Biochemist: The target is a SUI1 domain-containing protein from Nosematidae, possibly just one domain of it: MENGLSEQEIKLIKIKVQHVRNKKITKIENIPSGDCDRVLDILKKKMACGGSKHADGTIQIQGDKTHTDIVNIIKTLVEGCRVEMNGRVS

The starting binder is a nanobody: EVQLVESGGGLVQTGGSLRLSCTASGSIIYFVEIGWYRQVPGTQYELVAGIFNYRRLKYEDSVKGRFTISRDNAKNTLYLQMNSLKPEDTGMYYCAGLNVITDRYSWGQGTQVTVSS

This is the structural model for those sequences.
């Protein structure tokens, strides 16, 4: 890897479930900053759930959404990205 | 259901210009794909110009360099600037797109473009 730069590091979106007290949330990391508002808005509407964003490109939404179509939705919304979820990259 | 409404068609001479507008009744950012299609009498709909996955532009070969597609999200409007028009550009022009919330394609009612020689 020359100079440590790669498109995978810039475009690898990571989806994981986090347990907070007695609830689950789905975290979506590394979304480009220009796409965050749009992606969050669409996810909240498609999945009828709450969510928030952080300035670092992290989005979180209520519930465990890893059993949904979320990977395909993210790939549709953020062209050219790769998505890692449950140890699988697609 | 979000509606798409075209305007800006008309009669123009060869070599002239027109600008088509397509206004969404709701937020245009929910159209992950949106573009302009045309129907010439006796043919199927053909993509003229489109915006795919929010950023990737595609133009039919016969309009490259003459037509420009653009989107103004604040106005919920898609545009098609048509320059150097030719009689073969004559047809009914439709705005259409895929709504990512509903997974449904929406079509406008069309606007007629007629290019006279």
């Amino acid at each position: 890897m020359e100079n440590g730069l790669s498109e995978q590091e810039i475009k690898l979106i990571k989806i994981k479930v986090q347990h907070v007290r007695n609830k689950k949330i789905t975290k979506i990391e590394n979304i480009p900053s220009g796409d965050c508002d749009r992606v969050l808005d669409i996810l909240k509407k498609k999945m009828a759930c709450g969510g928030s964003k952080h300035a670092d490109g992290t989005i979180q939404i209520q519930g465990d959404k890893t059993h949904t179509d979320i990977v395909n939705i993210i790939k549709t919304l953020v062209e050219g990205c790769r998505v890692e979820m449950n140890g699988r990259v697609s | 259901e979000v509606q798409l409404v075209e305007s800006g068609g008309g009669l123009v001479q060869t070599g002239g210009s027109l600008r088509l507008s397509c206004t969404a009744s709701g937020s245009i950012i929910y159209f992950v794909e949106i573009g302009w299609y045309r129907q010439v009498p006796g043919t199927q709909y053909e993509l003229v110009a489109g915006i795919f996955n929010y950023r990737r532009l595609k133009y039919e070969d016969s309009v490259k360099g003459r037509f420009t597609i653009s989107r103004d999200n604040a106005k919920n409007t898609l545009y098609l600037q048509m320059n150097s028009l030719k009689p073969e550009d004559t047809g009914m022009y439709y705005c259409a797109g895929l709504n990512v919330i509903t997974d449904r394609y929406s079509w406008g009612q069309g606007t007629q473009v007629t290019v006279s020689s």

Where do they meet?

Structural biologist: At a mostly helical site, where target I42, T76 and L77 offer a packing surface among the charged D35, R38, D41, K45 and K46, with E79 in a loop. Numbering runs sequentially along each chain, with no antibody scheme. Every structure and binding outcome here is a computed prediction, not a measurement.

Biochemist: In the binder's CDR2, Y54 rests against target R38 and L77, and R55 forms a salt bridge with target D35. Is Y54N/R55H a downgrade?

Structural biologist: Yes, a large predicted downgrade, so the starting design remains the parent, our best so far. The mutant cannot be placed reliably on the target. Losing tyrosine's ring and a charge pair together probably removes too much support.

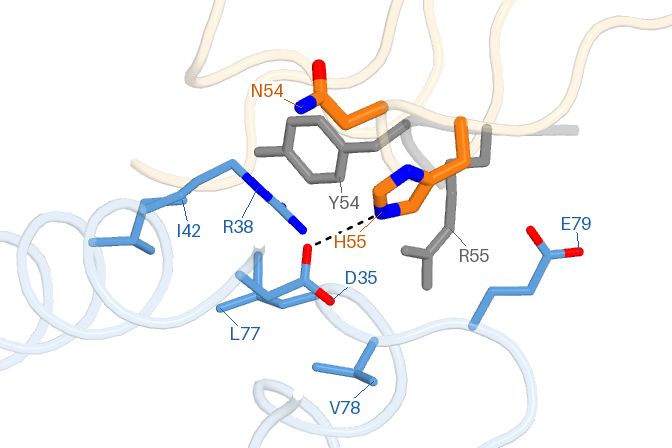
Y54N/R55H near target D35, R38 and L77, with old side chains gray, new ones orange and target residues blue. These views use one predicted model apiece and draw its polar contacts as dashes; the text counts only contacts that most of the models share.

Biochemist: Binder N53 hydrogen-bonds to the target's T76 backbone and touches its E79. In CDR3, V100 contacts target I42 and L77, and its backbone bonds to target K46. True or false: N53G/V100I weakens binding.

Structural biologist: False. Predicted binding strengthens, and this becomes the parent. G53 only grazes the target, while I100 keeps valine's contacts and adds packing against target K46 and T76. Glycine may relax CDR2, or isoleucine may fill space better; this pair cannot separate them.

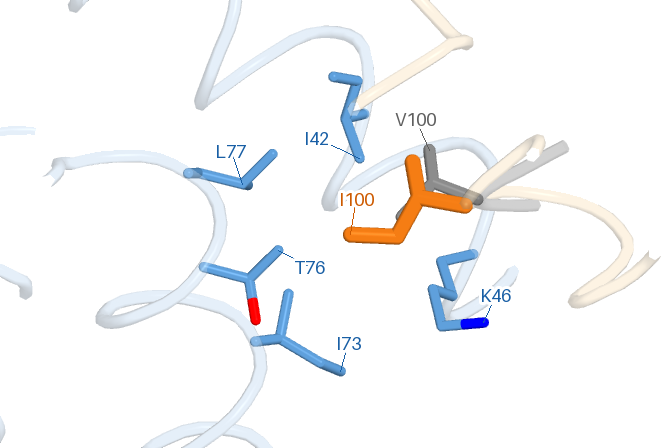
V100I among target I42, K46, T76 and L77.

Biochemist: Binder F52 just brushes target E79, and R55 pairs with target D35 while lying near the positive target R38. Does binding go down with F52L/R55Y?

Structural biologist: Yes, it is predicted to fall. L52 stays peripheral. Y55 hydrogen-bonds to target D35 and meets target E79 through packing and a backbone hydrogen bond, while binder R56 loses its packing there. Arginine's salt bridge may be worth more than these contacts, despite the nearby like charge.

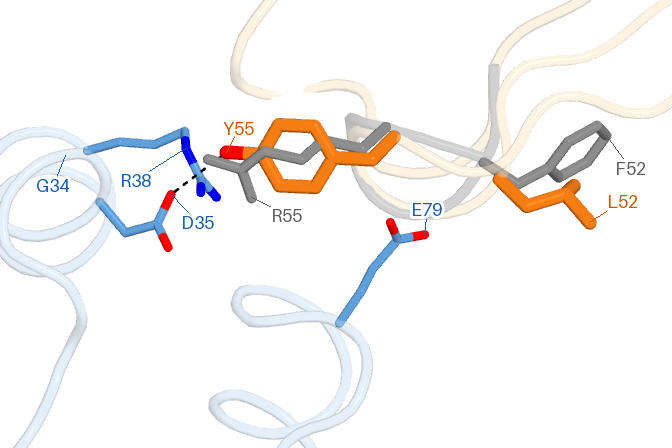
F52L/R55Y beside target D35, R38 and E79.

Biochemist: Binder Y54 lies against target R38 and L77, and I101 against target I42. Is Y54S/I101V favourable or unfavourable?

Structural biologist: Strongly unfavourable, as modelled. S54 makes a backbone hydrogen bond to target E79 but loses the ring's packing. V101 touches target K45 instead of I42, and binder I100 reaches target I73. Both smaller side chains plausibly leave hydrophobic surface uncovered.

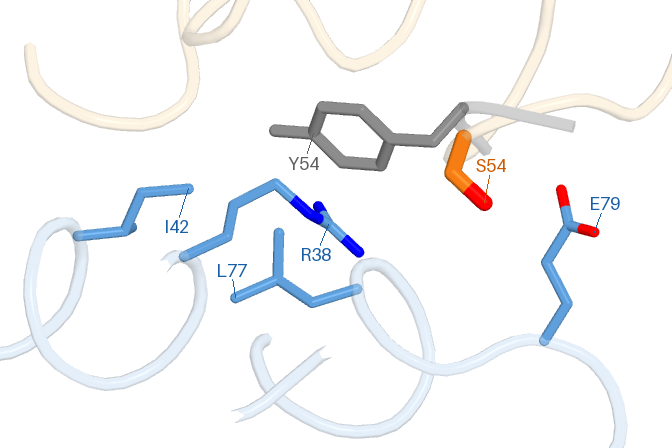
Y54S with target R38, L77 and E79.

Biochemist: Which way does affinity move with Y54F/R55V, which alters the ring against target R38 and L77 and the partner of target D35?

Structural biologist: Sharply downward, in the prediction. F54 keeps target R38 but loses L77, and V55 touches target E79 as binder R56 stops packing there. Valine cannot form the salt bridge, a likely cost, though the missing hydroxyl may also matter.

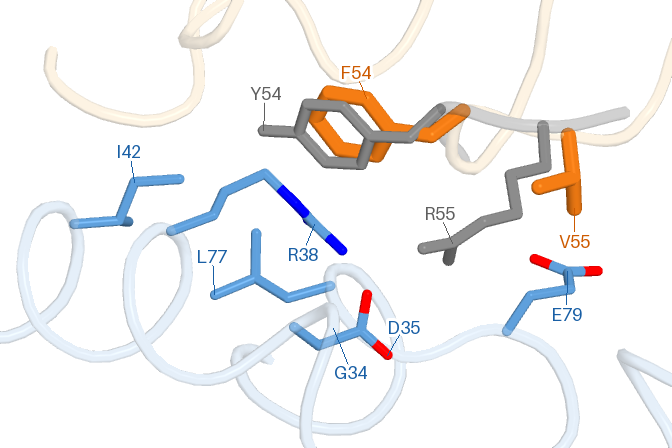
Y54F/R55V near target D35, R38, L77 and E79.

Biochemist: In CDR1, I29 skims target D41 and I42. Binder Y30 nestles against target D41, I42 and K45, hydrogen-bonding to both charged residues. Is I29P/Y30F a step down from the parent?

Structural biologist: Yes, a big predicted step down. P29 hardly meets the target. F30 still contacts target I42 and K45, but the hydrogen bonds vanish. That suggests the hydroxyl matters, although proline could also strain the loop.

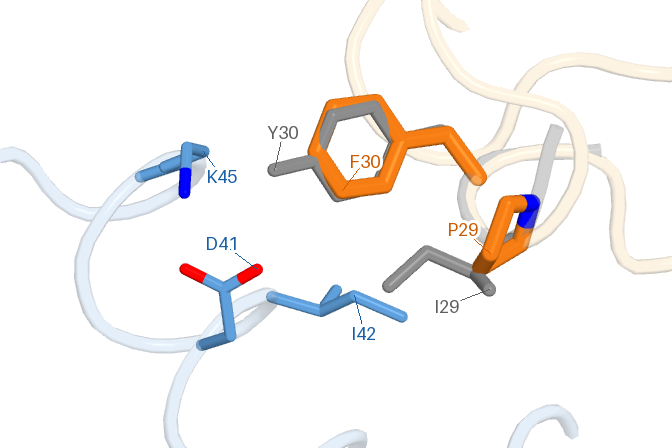
I29P/Y30F beside target D41, I42 and K45.

Biochemist: Binder I100 touches target I42, K46, T76 and L77, and Y54 touches target R38 and L77. True or false: Y54F/I100M makes a weaker binder.

Structural biologist: True, it is predicted to be much weaker. Yet F54 contacts target D35, R38, V39 and L77, with a hydrogen bond between its backbone and L77's, and M100 trades packing against target K46 for I73. Binder R71 approaches target R38, possibly adding repulsion, but the contacts do not readily explain so large a loss.

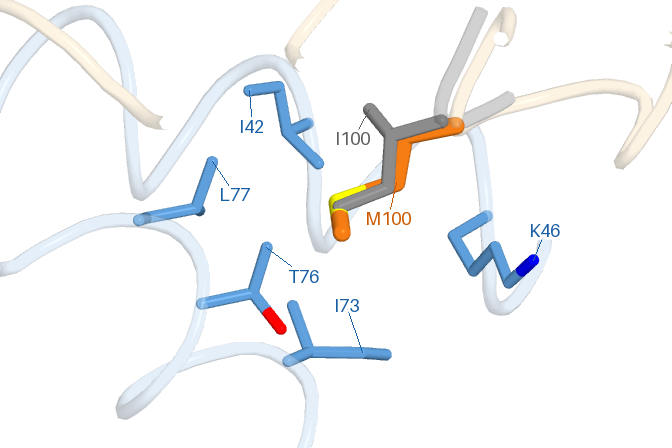
I100M among target I42, K46, I73, T76 and L77.

Biochemist: Y30F/Y54I replaces both the tyrosine bonded to target D41 and K45 and the one against target R38 and L77. Does binding drop?

Structural biologist: Yes, computed binding drops steeply. F30 again lacks the hydrogen bonds. I54 contacts target D35, R38 and L77 and bonds to the L77 backbone, while neighbouring contacts rearrange and binder R71 nears target R38. The new packing apparently cannot replace what the tyrosines supply.

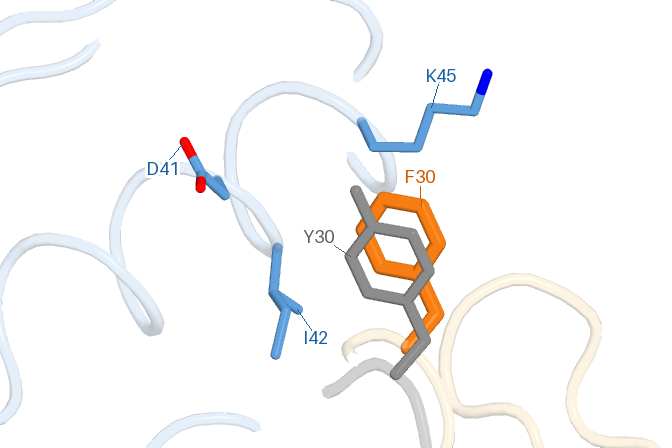
Y30F facing target D41, I42 and K45.

Biochemist: Binder I100 sits against target I42, K46, T76 and L77, whereas Y105, also in CDR3, has no consistent target contact. Is I100V/Y105W favourable or unfavourable?

Structural biologist: Favourable in the prediction, and it becomes the parent, retaining G53. V100 keeps target I42, L77 and the backbone bond to K46, but packs less widely. W105 makes no lasting contact either, and binder R56 loses packing against target E79. The contacts do not explain the gain; tryptophan might influence the loop's shape.

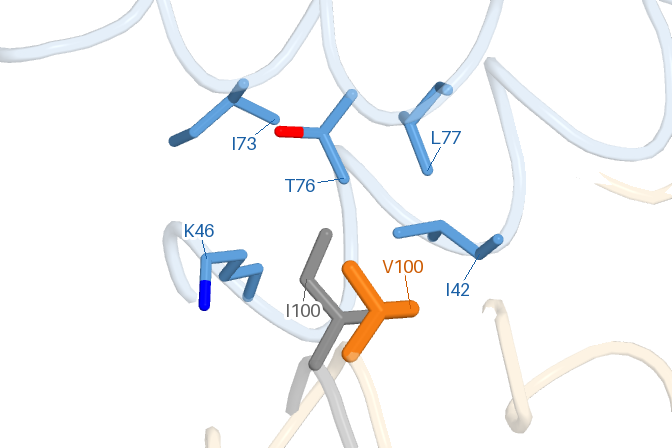
I100V with target I42, K46, T76 and L77.

Biochemist: Binder Y54 still leans on target R38 and L77, and I101 on target I42. Where does affinity go with Y54E/I101Q?

Structural biologist: Far down, as computed, and no dependable binding arrangement emerges. Both substitutions put polar groups where nonpolar packing sits in the parent. Glutamate might seem a partner for target R38, but any such attraction apparently fails to compensate.

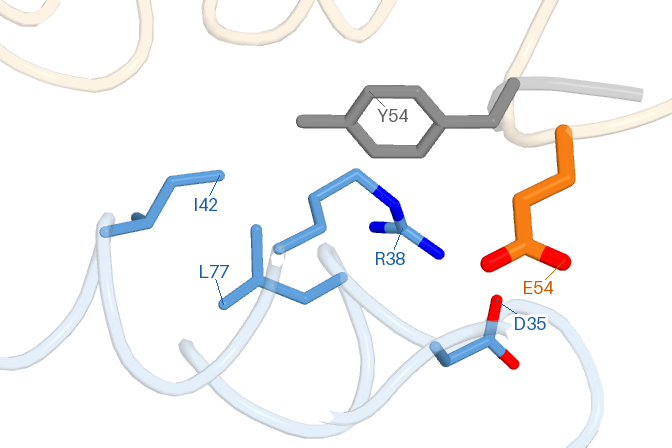
Y54E laid onto the parent's pose, near target D35, R38, I42 and L77.

Biochemist: Binder G53 only grazes target E79, and V100 contacts target I42 and L77. Should G53N/V100I count as a downgrade?

Structural biologist: Yes, a predicted downgrade. N53 regains its bond to the target's T76 backbone and its contact with E79, and I100 adds target T76, so the contacts do not explain the loss. Since I100 also appears in an improved mutant, losing glycine is the likelier cost, though isoleucine may contribute.

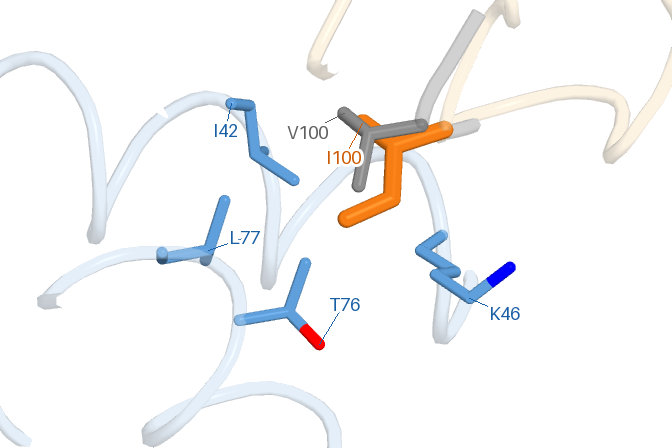
V100I against target I42, K46, T76 and L77.

Biochemist: G53Q/Y54I changes the glycine at the edge of target E79 and the ring on target R38 and L77. True or false: it weakens binding.

Structural biologist: True, modelled binding is far weaker. Q53 bonds to the target's K75 backbone and touches its T76, while I54 keeps only target R38. The binder shifts, parting its I29 from target R38 and its V100 from target L77. Remodelling CDR2 seems to unsettle the other loops too.

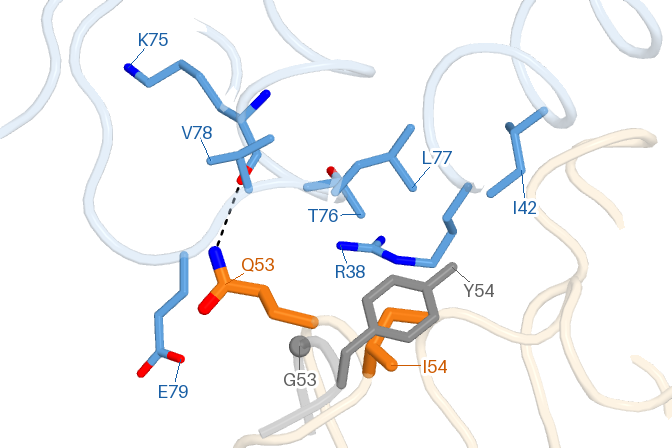
G53Q/Y54I near target R38, K75, T76 and L77.

Biochemist: Binder F52 and G53 each just reach target E79. Does binding go down with F52I/G53N?

Structural biologist: Yes, it is expected to decline. I52 has no consistent contact, while N53 lies against target T76 and E79 and hydrogen-bonds to the latter. Binder V100 loses target L77, so contacts at the rim may come at the expense of hydrophobic packing.

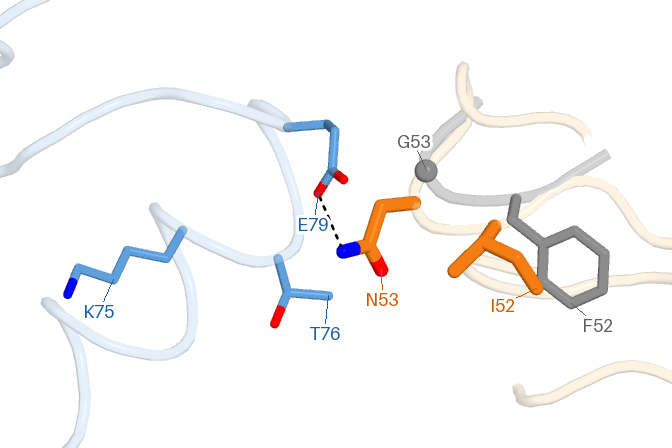
F52I/G53N beside target K75, T76 and E79.

Biochemist: Binder Y30 bonds to target D41 and K45 and covers target I42, while G53 brushes target E79. Is Y30Q/G53N favourable or unfavourable?

Structural biologist: Highly unfavourable in the prediction, with no trustworthy placement on the target. Glutamine can form hydrogen bonds, but probably lacks the reach and flat surface that tyrosine offers here. Asparagine may add to the cost.

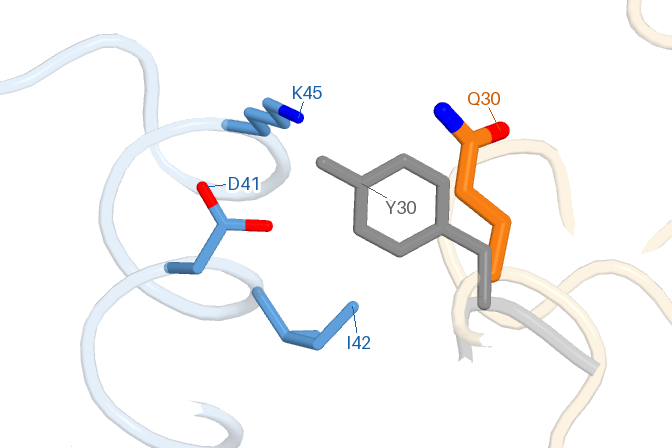
Y30Q with target D41, I42 and K45.

Biochemist: Binder F31 makes no regular contact with the target, and G53 scarcely meets target E79. Which direction does affinity take with F31I/G53N?

Structural biologist: Downward, as modelled. I31 also stays unengaged. N53 touches target T76 and E79 and bonds to the T76 backbone, and binder R56 regains packing on target E79. These contacts do not account for the decline, but it fits the idea that CDR2 prefers glycine's backbone freedom.

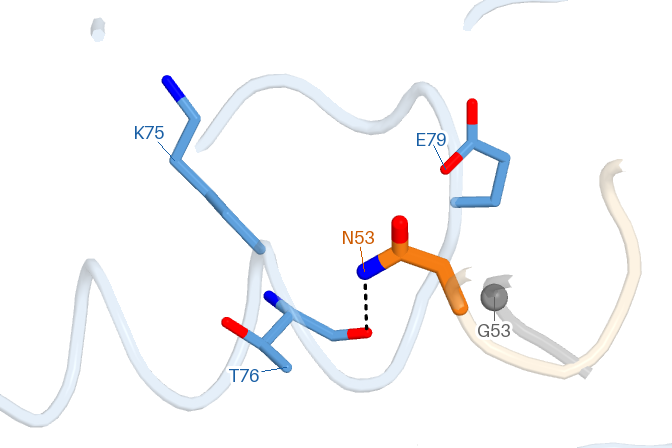
G53N near target K75, T76 and E79.

Biochemist: Binder Y30 engages target D41, I42 and K45, and V100 rests on target I42 and L77. Is Y30V/V100L a downgrade from the parent?

Structural biologist: Yes, a severe predicted one. V30 only skims target I42 and K45, without hydrogen bonds. L100 keeps the backbone bond to target K46 and contacts T76 and L77 but loses I42, while binder I101 gains target K46. Losing tyrosine's bonds and much of the cover over target I42 is the probable reason.

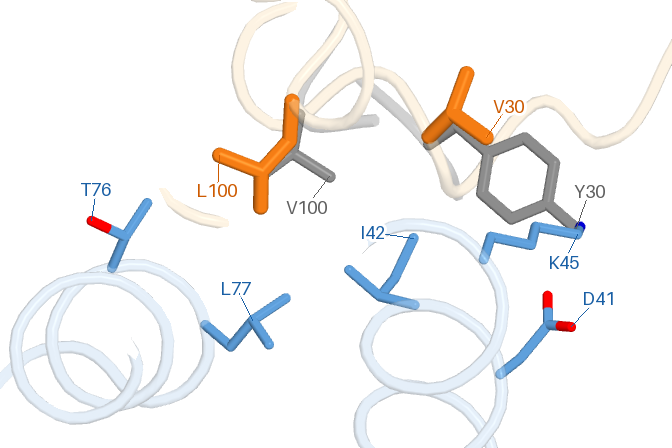
Y30V/V100L among target D41, I42, K45, T76 and L77.

Biochemist: Which design comes out best overall?

Structural biologist: The one carrying N53G/Y105W, with valine back at position 100. It is predicted to bind better than the start, with a confidently modelled interface: EVQLVESGGGLVQTGGSLRLSCTASGSIIYFVEIGWYRQVPGTQYELVAGIFGYRRLKYEDSVKGRFTISRDNAKNTLYLQMNSLKPEDTGMYYCAGLNVITDRWSWGQGTQVTVSS

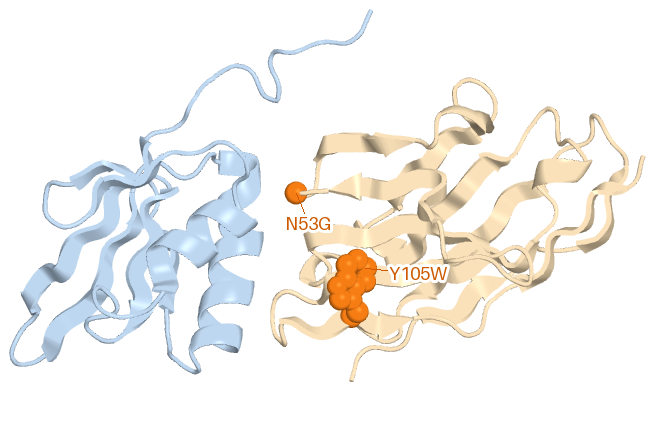
The final complex, with the target pale blue, the binder pale orange and the side chains changed by N53G/Y105W as orange spheres.

Biochemist: So what does this target want from a binder?

Structural biologist: The predictions favour tyrosine at binder position 30, covering target I42 and bonding to D41 and K45, and at binder position 54, against target R38 and L77. Every mutant replacing either fares far worse, even with phenylalanine. They also favour valine or isoleucine at binder position 100, on target I42 and L77, with binder I101 alongside. Around that patch, binder R55, R56 and D103 pair with target D35, E79 and K46 respectively, though only R55 is probed by substitution.

Glycine is preferred at binder position 53, and W105 accompanies a predicted gain without steady contact. Because the substitutions come in pairs, each individual preference is an inference. On that basis, avoid replacing the tyrosines, giving up the R55 salt bridge, or enlarging position 53 merely to add contacts.